A tryptophan sits in the middle of this binding site, among the strands and loops of a DUF3127 domain-containing protein from Prevotellaceae. The binder is a 93-residue minibinder. All structures and binding effects described here, however plausible, are computed rather than measured.

Target sequence: MEFTGKIKVVLPEVSGTSSHGEWKSQQYVVETEEQYPKRLLFEVFGAEKIQQFDIHEGEKVTVSFDPTAREHEGKWFGSNRAWNIVKL

Starting binder: GLYVAFRIDKNRKLYIHLSDEQLTASELSSKFGGKPVPPKSKIKDPDGNDIDVDVEVERDPDTDRTTYKFNVNGVTFTATLLANGSVQLDVNQ

Predicted complex (target, then binder):
């Protein structure tokens, strides 16, 4: 799926450890430039991809992402994981 | 095993969550509990037990870098918040 807009929010990085090593993730909000804007919360997973994509507030981008959902503790959580970012 | 996740916000406040599985950023946003971890505190493991946490914080005003050192169950985390908001992590046992 693709979403095109302007980066509204860069959220703080989340880091952690697991049995498979260290991991990092970062979420972002992208917003369409319309009278009634639409917003997508998306995630970039991995230190290399976060550094490679180098996303800043105010940048115009097209986000390529895979929407997913999973259950945790009786609640459903969605995720929009980006696999590519194109700066406009 | 025990999974450690943390976030350092733009106000330089540290949040830690302990879990029995790796969680996504979406799941963790609800788990970071509303309160940052103070220098000497207790946090809950996934079984509800208290884990002692001692956080050492050192800010370098010349580079605008802040280093957080904390120990969870014998594992030492050294996290450096860079001026651009990135976090560099080093983990030692």
């Amino acid at each position: 799926m693709e979403f095109t807009g302007k980066i509204k929010v860069v959220l703080p990085e989340v880091s952690g450890t697991s049995s498979h090593g260290e991991w990092k993730s970062q979420q972002y909000v992208v917003e369409t430039e319309e009278q009634y804007p639409k917003r997508l919360l998306f995630e970039v997973f991995g230190a290399e991809k976060i550094q490679q994509f180098d996303i800043h507030e105010g940048e115009k981008v097209t986000v390529s992402f895979d929407p997913t959902a999973r259950e945790h503790e009786g609640k459903w959580f969605g995720s929009n994981r980006a696999w590519n970012i194109v700066k406009l | 095993g025990l999974y450690v996740a943390f976030r350092i916000d733009k106000n330089r406040k540290l949040y830690i969550h302990l879990s029995d599985e790796q969680l996504t950023a979406s799941e963790l946003s609800s788990k970071f509990g509303g309160k940052p971890v103070p220098p000497k505190s207790k946090i809950k493991d996934p079984d509800g037990n208290d884990i002692d946490v001692d956080v050492e914080v050192e800010r370098d005003p010349d580079t605008d870098r802040t280093t957080y050192k904390f120990n969870v169950n014998g594992v030492t985390f050294t996290a450096t918040l860079l001026a651009n908001g990135s976090v560099q992590l080093d983990v030692n046992q």

At the start, the binder's first strand pairs with a target strand, Val4 and Phe6 making backbone hydrogen bonds to target Thr17 and Ser15. Binder Ala5, Gln22 and Leu28 lie against target Trp23, while binder Glu27, in the first helix, forms a salt bridge with target Arg70. Each trial modifies the parent sequence, the best binder so far.

## Trial 1: Lys35 and Leu89

The mutant with lysine 35 to glutamate and leucine 89 to threonine is predicted to bind more avidly than the parent sequence. Position 35, in a loop, has no lasting target contact either way. On the seventh strand, Leu89 rests against target Glu22, whereas Thr89 only grazes target Ser15, Glu22 and Lys24. A small polar residue may suit these polar neighbours, although neither replacement is tested alone. Both are carried forward.

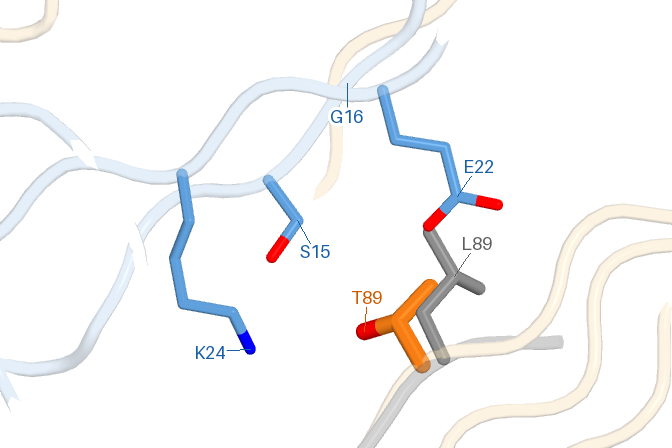
Leucine 89 to threonine, with the old side chain gray, the new one orange, and target Ser15, Gly16, Glu22 and Lys24 blue. Throughout, dashed lines are the polar contacts of just the one model drawn; a bond that most other predictions lack is treated as absent in the text.

## Trial 2: Phe6 and Ala25

For phenylalanine 6 to serine and alanine 25 to serine, the prediction is much weaker binding than the parent sequence. Phe6 lies against target Ser15, and Ala25, in the helix, against target Gln27. The variant cannot be placed reliably. Serine could keep the backbone pairing, so lost nonpolar packing is a plausible cause.

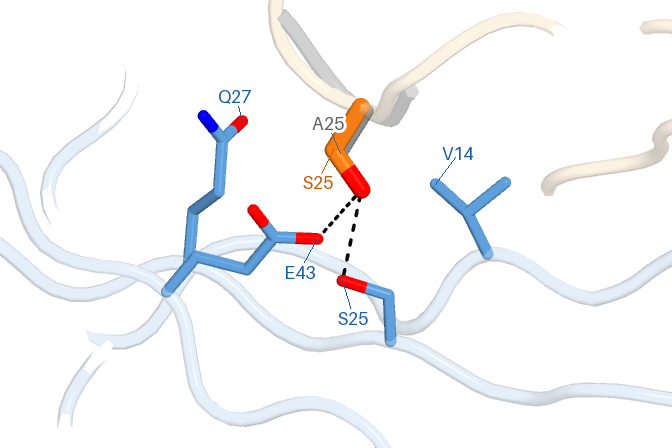
Alanine 25 to serine, beside target Val14, Ser25, Gln27 and Glu43.

## Trial 3: Leu23 and Ala25

With leucine 23 to arginine and alanine 25 to leucine, predicted binding weakens sharply. In the parent sequence, loop residue Leu23 touches target His72 and Ala25 meets target Gln27. No dependable complex emerges. Leucine may crowd position 25, or arginine may be unwelcome near target Arg70.

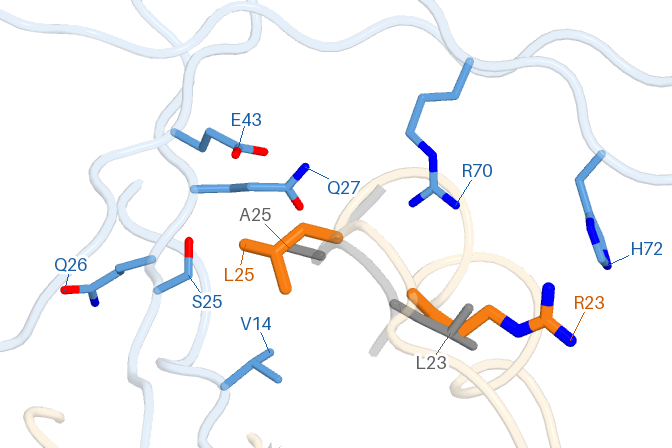
Leucine 23 to arginine and alanine 25 to leucine, with target Gln27, Glu43, Arg70 and His72.

## Trial 4: Tyr3 and Gln22

The mutant with tyrosine 3 to valine and glutamine 22 to glutamate is expected to bind far less avidly than the parent sequence. Val3 still touches target Ser18. Binder Glu22 keeps the backbone hydrogen bond to target Arg70 but leaves Trp23. Binder Val4 and Val91 also lose hydrogen bonds, to target Thr17 and Glu22 respectively. The strand contacts appear to loosen, though the responsible replacement is unclear.

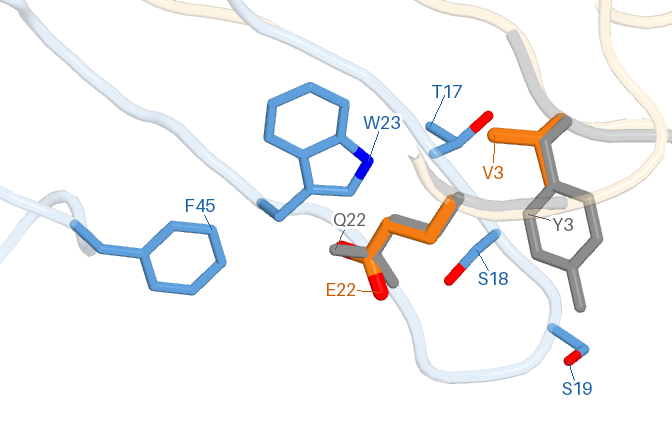
Tyrosine 3 to valine and glutamine 22 to glutamate, near target Thr17, Ser18, Ser19 and Trp23.

## Trial 5: Tyr3 and Ser86

For tyrosine 3 to phenylalanine and serine 86 to phenylalanine, computed binding is weakened relative to the parent sequence. Phe3 stays against target Ser18. Phe86 reaches target Glu13 and Gln51, where serine only skims Glu13, and binder Thr89 gains a hydrogen bond to target Lys24. These added contacts do not explain the decline.

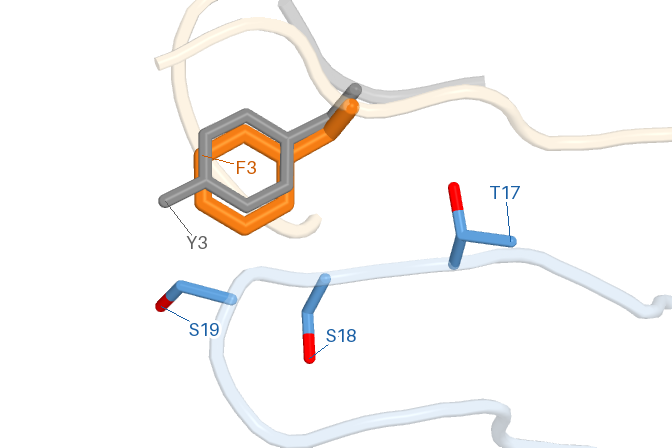
Tyrosine 3 to phenylalanine, beside target Thr17, Ser18 and Ser19.

## Trial 6: Val4 and Ser26

With valine 4 to isoleucine and serine 26 to leucine, modelled binding weakens greatly. Val4 pairs with target Thr17, and the Ser26 hydroxyl bonds to the backbone of target Gly78. The variant has no trustworthy placement. Leucine cannot make that hydroxyl bond, and the bulkier isoleucine may also disturb the first strand.

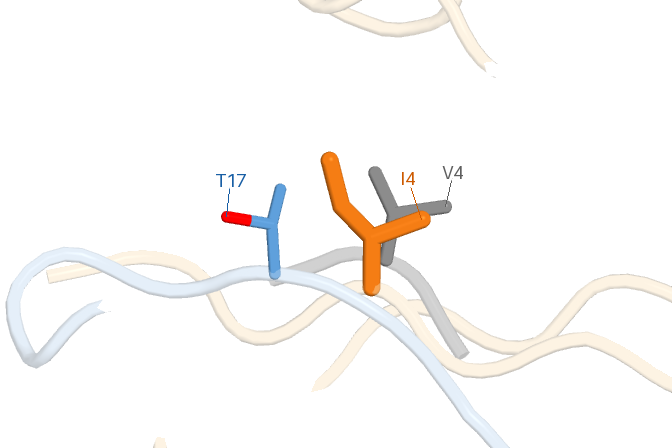
Valine 4 to isoleucine, beside target Thr17.

## Trial 7: Asp9 and Glu21

The mutant with aspartate 9 to tryptophan and glutamate 21 to threonine is predicted to bind far less avidly than the parent sequence. Asp9 only brushes target Pro12, while Glu21 hydrogen bonds to target His72. The new arrangement is uncertain. Threonine may fall short of the histidine, or tryptophan may fit poorly on the first strand.

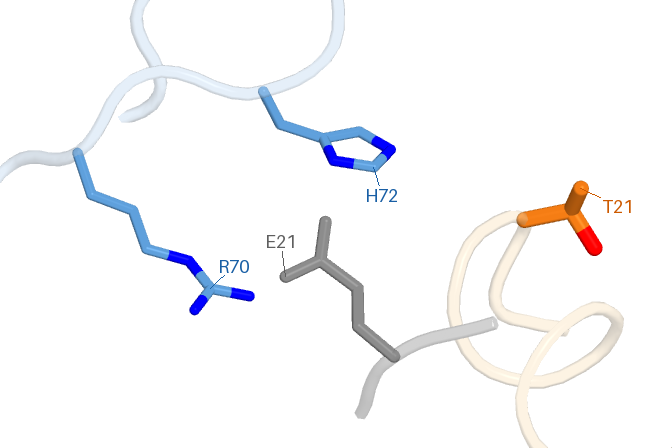
Glutamate 21 to threonine, overlaid on the earlier design's pose, with target Arg70 and His72.

## Trial 8: Arg7 and Gln22

For arginine 7 to lysine and glutamine 22 to glutamate, the prediction is improved binding relative to the parent sequence. Position 7 shifts from target Pro12 to Val14. Binder Glu22 leaves target Trp23, settles against Ser18 and hydrogen bonds to the side chain and backbone of Ser19, keeping its backbone bond to Arg70. A carboxylate is a good acceptor for such hydroxyl and amide groups.

The same glutamate appears in trial 4, so its companion evidently matters: Val3 may be harmful there, or Lys7 helpful here. Lys7 and Glu22 both join the parent sequence.

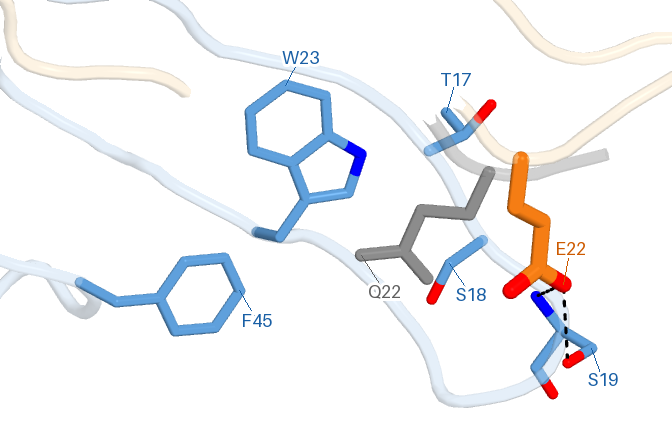
Glutamine 22 to glutamate, with target Ser18, Ser19 and Trp23.

## Trial 9: Tyr3 and Thr89

With tyrosine 3 to methionine and threonine 89 to leucine, predicted binding holds about steady. Met3 touches target Trp23 as well as Ser18. Leu89 meets target Gly16 but gives up the hydrogen bond that Thr89 now makes to Lys24. Binder Glu22 moves its hydrogen bonding from target Ser19 to Ser18. Gains and losses may cancel, and the parent sequence stays.

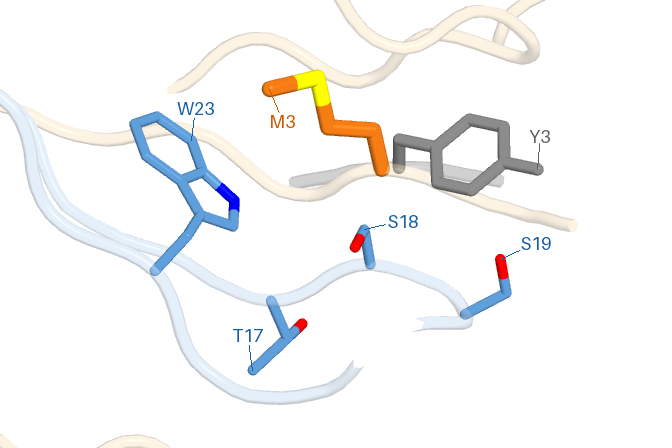
Tyrosine 3 to methionine, near target Ser18 and Trp23.

## Trial 10: Lys7 and Phe77

The mutant with lysine 7 to tyrosine and phenylalanine 77 to asparagine is expected to bind much less avidly than the parent sequence. Tyr7 covers target Pro12 as well as Val14. On the binder's sixth strand, however, Asn77 scarcely reaches target Thr17, against which phenylalanine rests. Binder Val4 loses a hydrogen bond to that same threonine, suggesting that the ring supports this patch.

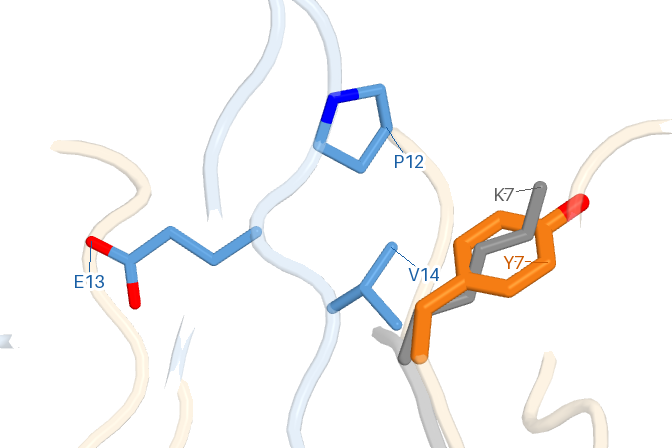
Lysine 7 to tyrosine, with target Pro12, Glu13 and Val14.

## Trial 11: Ala25 and Phe77

For alanine 25 to glycine and phenylalanine 77 to tyrosine, computed binding is weakened relative to the parent sequence. Gly25 lacks the methyl group that meets target Gln27, and Tyr77 only grazes target Thr17. Binder Glu22 and Ser26 lose their bonds to target Arg70 and Gly78. Glycine may loosen the helix, while position 77 may tolerate added polarity poorly.

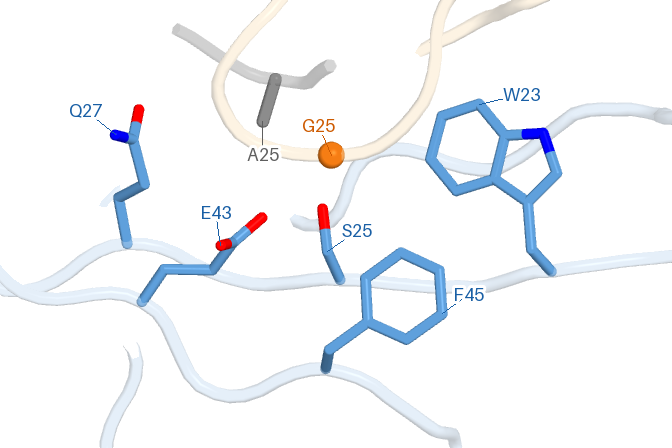
Alanine 25 to glycine, among target Trp23, Ser25, Gln27, Glu43 and Phe45.

## Trial 12: Val4 and Glu27

With valine 4 to isoleucine and glutamate 27 to lysine, predicted binding falls steeply. Glu27 pairs with target Arg70 and lies against target His72 and Phe77. No reliable complex forms in the model. Lysine would turn the salt bridge into repulsion, but Ile4, on the strand facing target Thr17, is shared with trial 6 and may contribute.

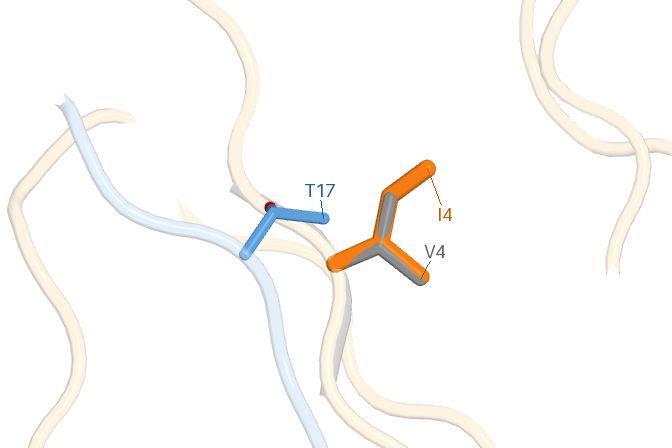
Valine 4 to isoleucine, next to target Thr17.

## Trial 13: Glu27 and Leu28

The mutant with glutamate 27 to aspartate and leucine 28 to valine is predicted to bind far less avidly than the parent sequence. Asp27 keeps the salt bridge to target Arg70 but loses the rings of target His72 and Phe77. Val28 still touches target Trp23. Nearby, binder Glu22, Leu23 and Ser26 all lose contacts. The shorter side chains may reseat the helix, and charge alone seems insufficient.

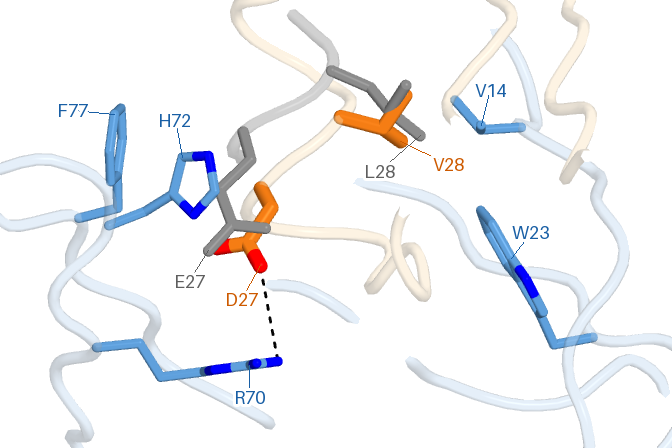
Glutamate 27 to aspartate and leucine 28 to valine, with target Trp23, Arg70, His72 and Phe77.

## Trial 14: Val4 and Ala25

For valine 4 to glutamate and alanine 25 to leucine, the prediction is greatly weakened binding relative to the parent sequence. The variant's placement is too uncertain to follow the contacts with target Thr17 and Gln27. Glutamate favors a strand less than valine does, and Leu25 may again be too large.

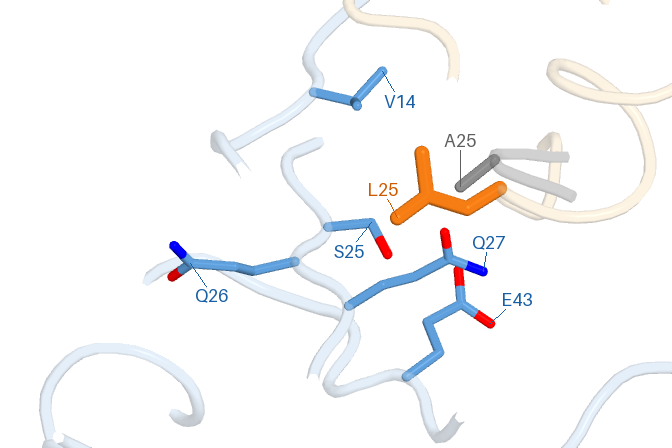
Alanine 25 to leucine, near target Val14, Ser25, Gln27 and Glu43.

## Trial 15: Ala5 and Asp9

With alanine 5 to proline and aspartate 9 to glutamate, modelled binding weakens sharply. Both original residues touch the target only lightly, Ala5 at Ser15, Gly16 and Trp23, and Asp9 at Pro12. The variant finds no convincing position. Proline lacks an amide hydrogen and restricts the backbone, so it may distort the pairing strand between binder Val4 and Phe6.

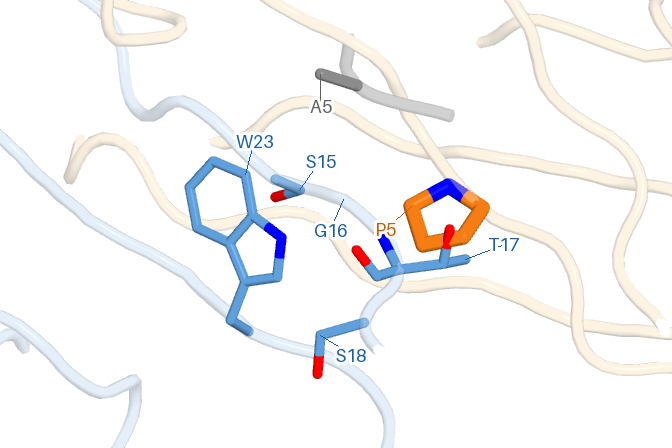
Alanine 5 to proline, overlaid on the earlier design's pose, with target Ser15, Gly16, Thr17 and Trp23.

## Trial 16: Glu21 and Leu23

The mutant with glutamate 21 to serine and leucine 23 to arginine is expected to bind much less avidly than the parent sequence. Ser21 loses the hydrogen bond to target His72, while Arg23 gains one. Binder Glu22, Ser26 and Glu27 lose contacts with target Arg70, Gly78 and His72 respectively, so the new bond apparently cannot offset a disturbed loop and helix.

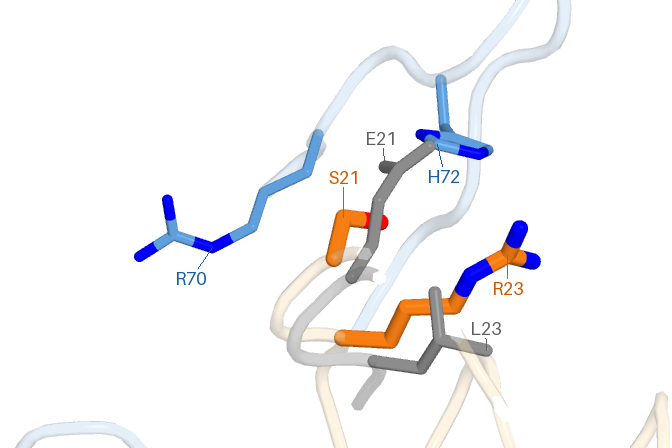
Glutamate 21 to serine and leucine 23 to arginine, beside target Arg70 and His72.

## Trial 17: Glu22 and Val87

For glutamate 22 to lysine and valine 87 to leucine, computed binding is far weaker than that of the parent sequence. Lys22 abandons target Ser18 and Ser19 for Trp23 and Phe45, plausibly because its charged amine cannot accept hydrogen bonds. Leu87 keeps the backbone bond to target Lys24 but trades the one to Glu13 for packing. Either loss could matter.

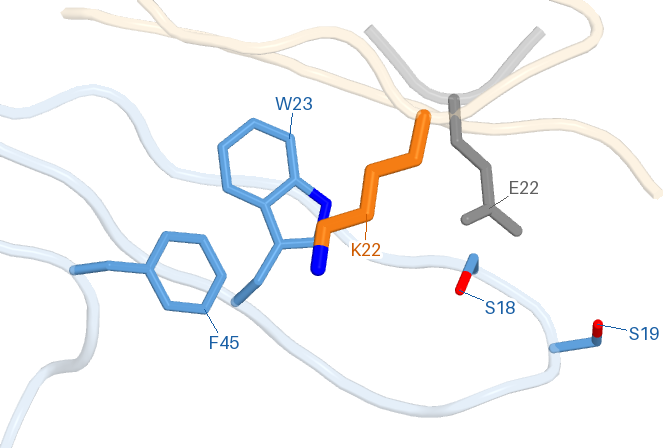
Glutamate 22 to lysine, with target Ser18, Ser19, Trp23 and Phe45.

## Trial 18: Ser41 and Asp54

With serine 41 to alanine and aspartate 54 to glutamate, predicted binding improves. These positions, on the third and fourth strands, make no persistent target contact before or after, so the interface does not explain the gain. An effect on the binder's own fold is possible. Both replacements are carried forward.

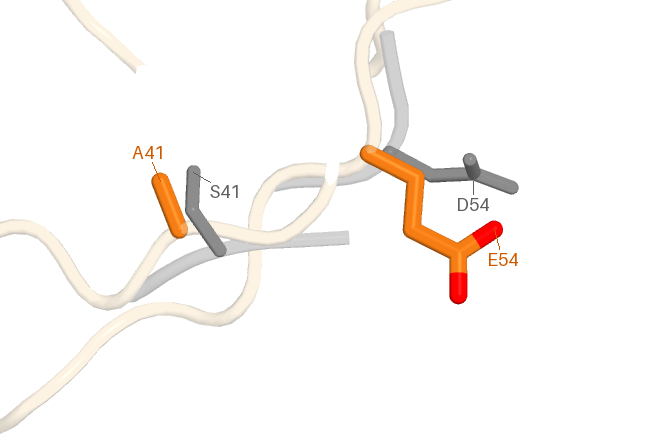
Serine 41 to alanine and aspartate 54 to glutamate, with no target residue close enough to draw.

## Trial 19: Leu23 and Phe32

The mutant with leucine 23 to methionine and phenylalanine 32 to tyrosine is predicted to bind far less avidly than the parent sequence. Met23 stays on target His72, but Tyr32 nearly loses phenylalanine's contact with target Val14. Binder Ala25 and Glu27 also withdraw from target Gln27 and His72. The added hydroxyl may suit a nonpolar spot poorly and shift the helix, though methionine could share the blame.

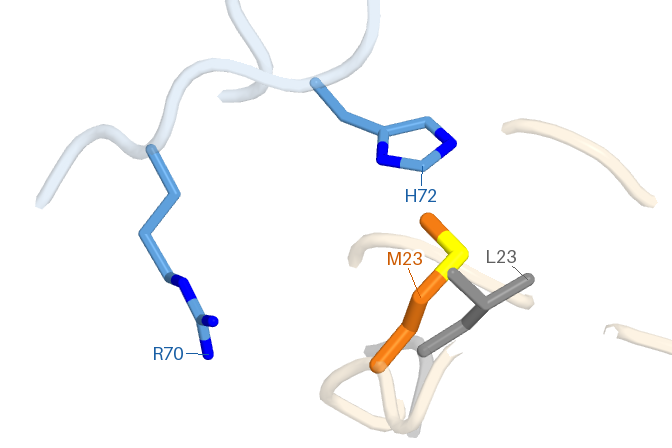
Leucine 23 to methionine, beside target Arg70 and His72.

## The resulting design

The best design comes from trial 18. It carries Lys7, Glu22, Glu35, Ala41, Glu54 and Thr89, has a confidently modelled interface, and is predicted to bind far better than the start.

Final binder: GLYVAFKIDKNRKLYIHLSDEELTASELSSKFGGEPVPPKAKIKDPDGNDIDVEVEVERDPDTDRTTYKFNVNGVTFTATLLANGSVQTDVNQ

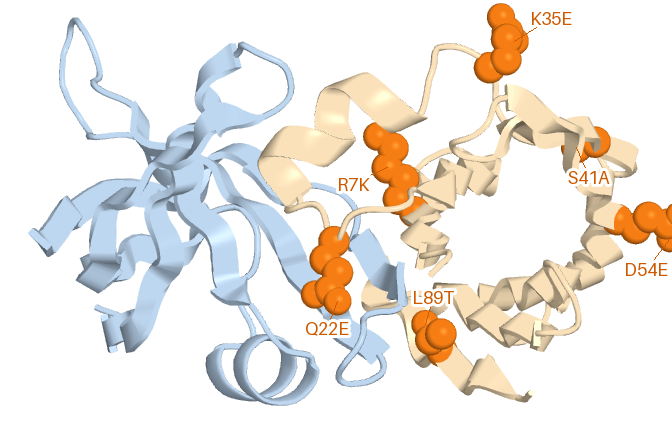
The final complex, with the target pale blue, the binder pale orange, and side chains that differ from the start as orange spheres.

## What the predictions favor

Because the replacements come in pairs, preferences at single positions are inferences. The predictions favor an intact first strand, with Val4 and Phe6 paired to target Thr17 and Ser15, supported by nonpolar rings at binder positions 32 and 77. On the seventh strand, Val87 and Thr89 supply hydrogen bonds to target Lys24.

In the loop and helix, they favor Glu22 facing target Ser19, in the company of binder Tyr3 and Lys7, along with Leu23 on target His72 and Leu28 on target Trp23. Position 25 appears to need alanine's small methyl group, position 26 a hydroxyl for target Gly78, and position 27 both the charge and the reach of glutamate for target Arg70, His72 and Phe77.

They argue against proline in the pairing strand, positive charge at binder positions 22, 23 or 27, bulk at 25 or 26, shorter side chains at 27 and 28, and polar groups at 32 or 77. New contacts elsewhere are not expected to compensate for unseating the strand or the helix.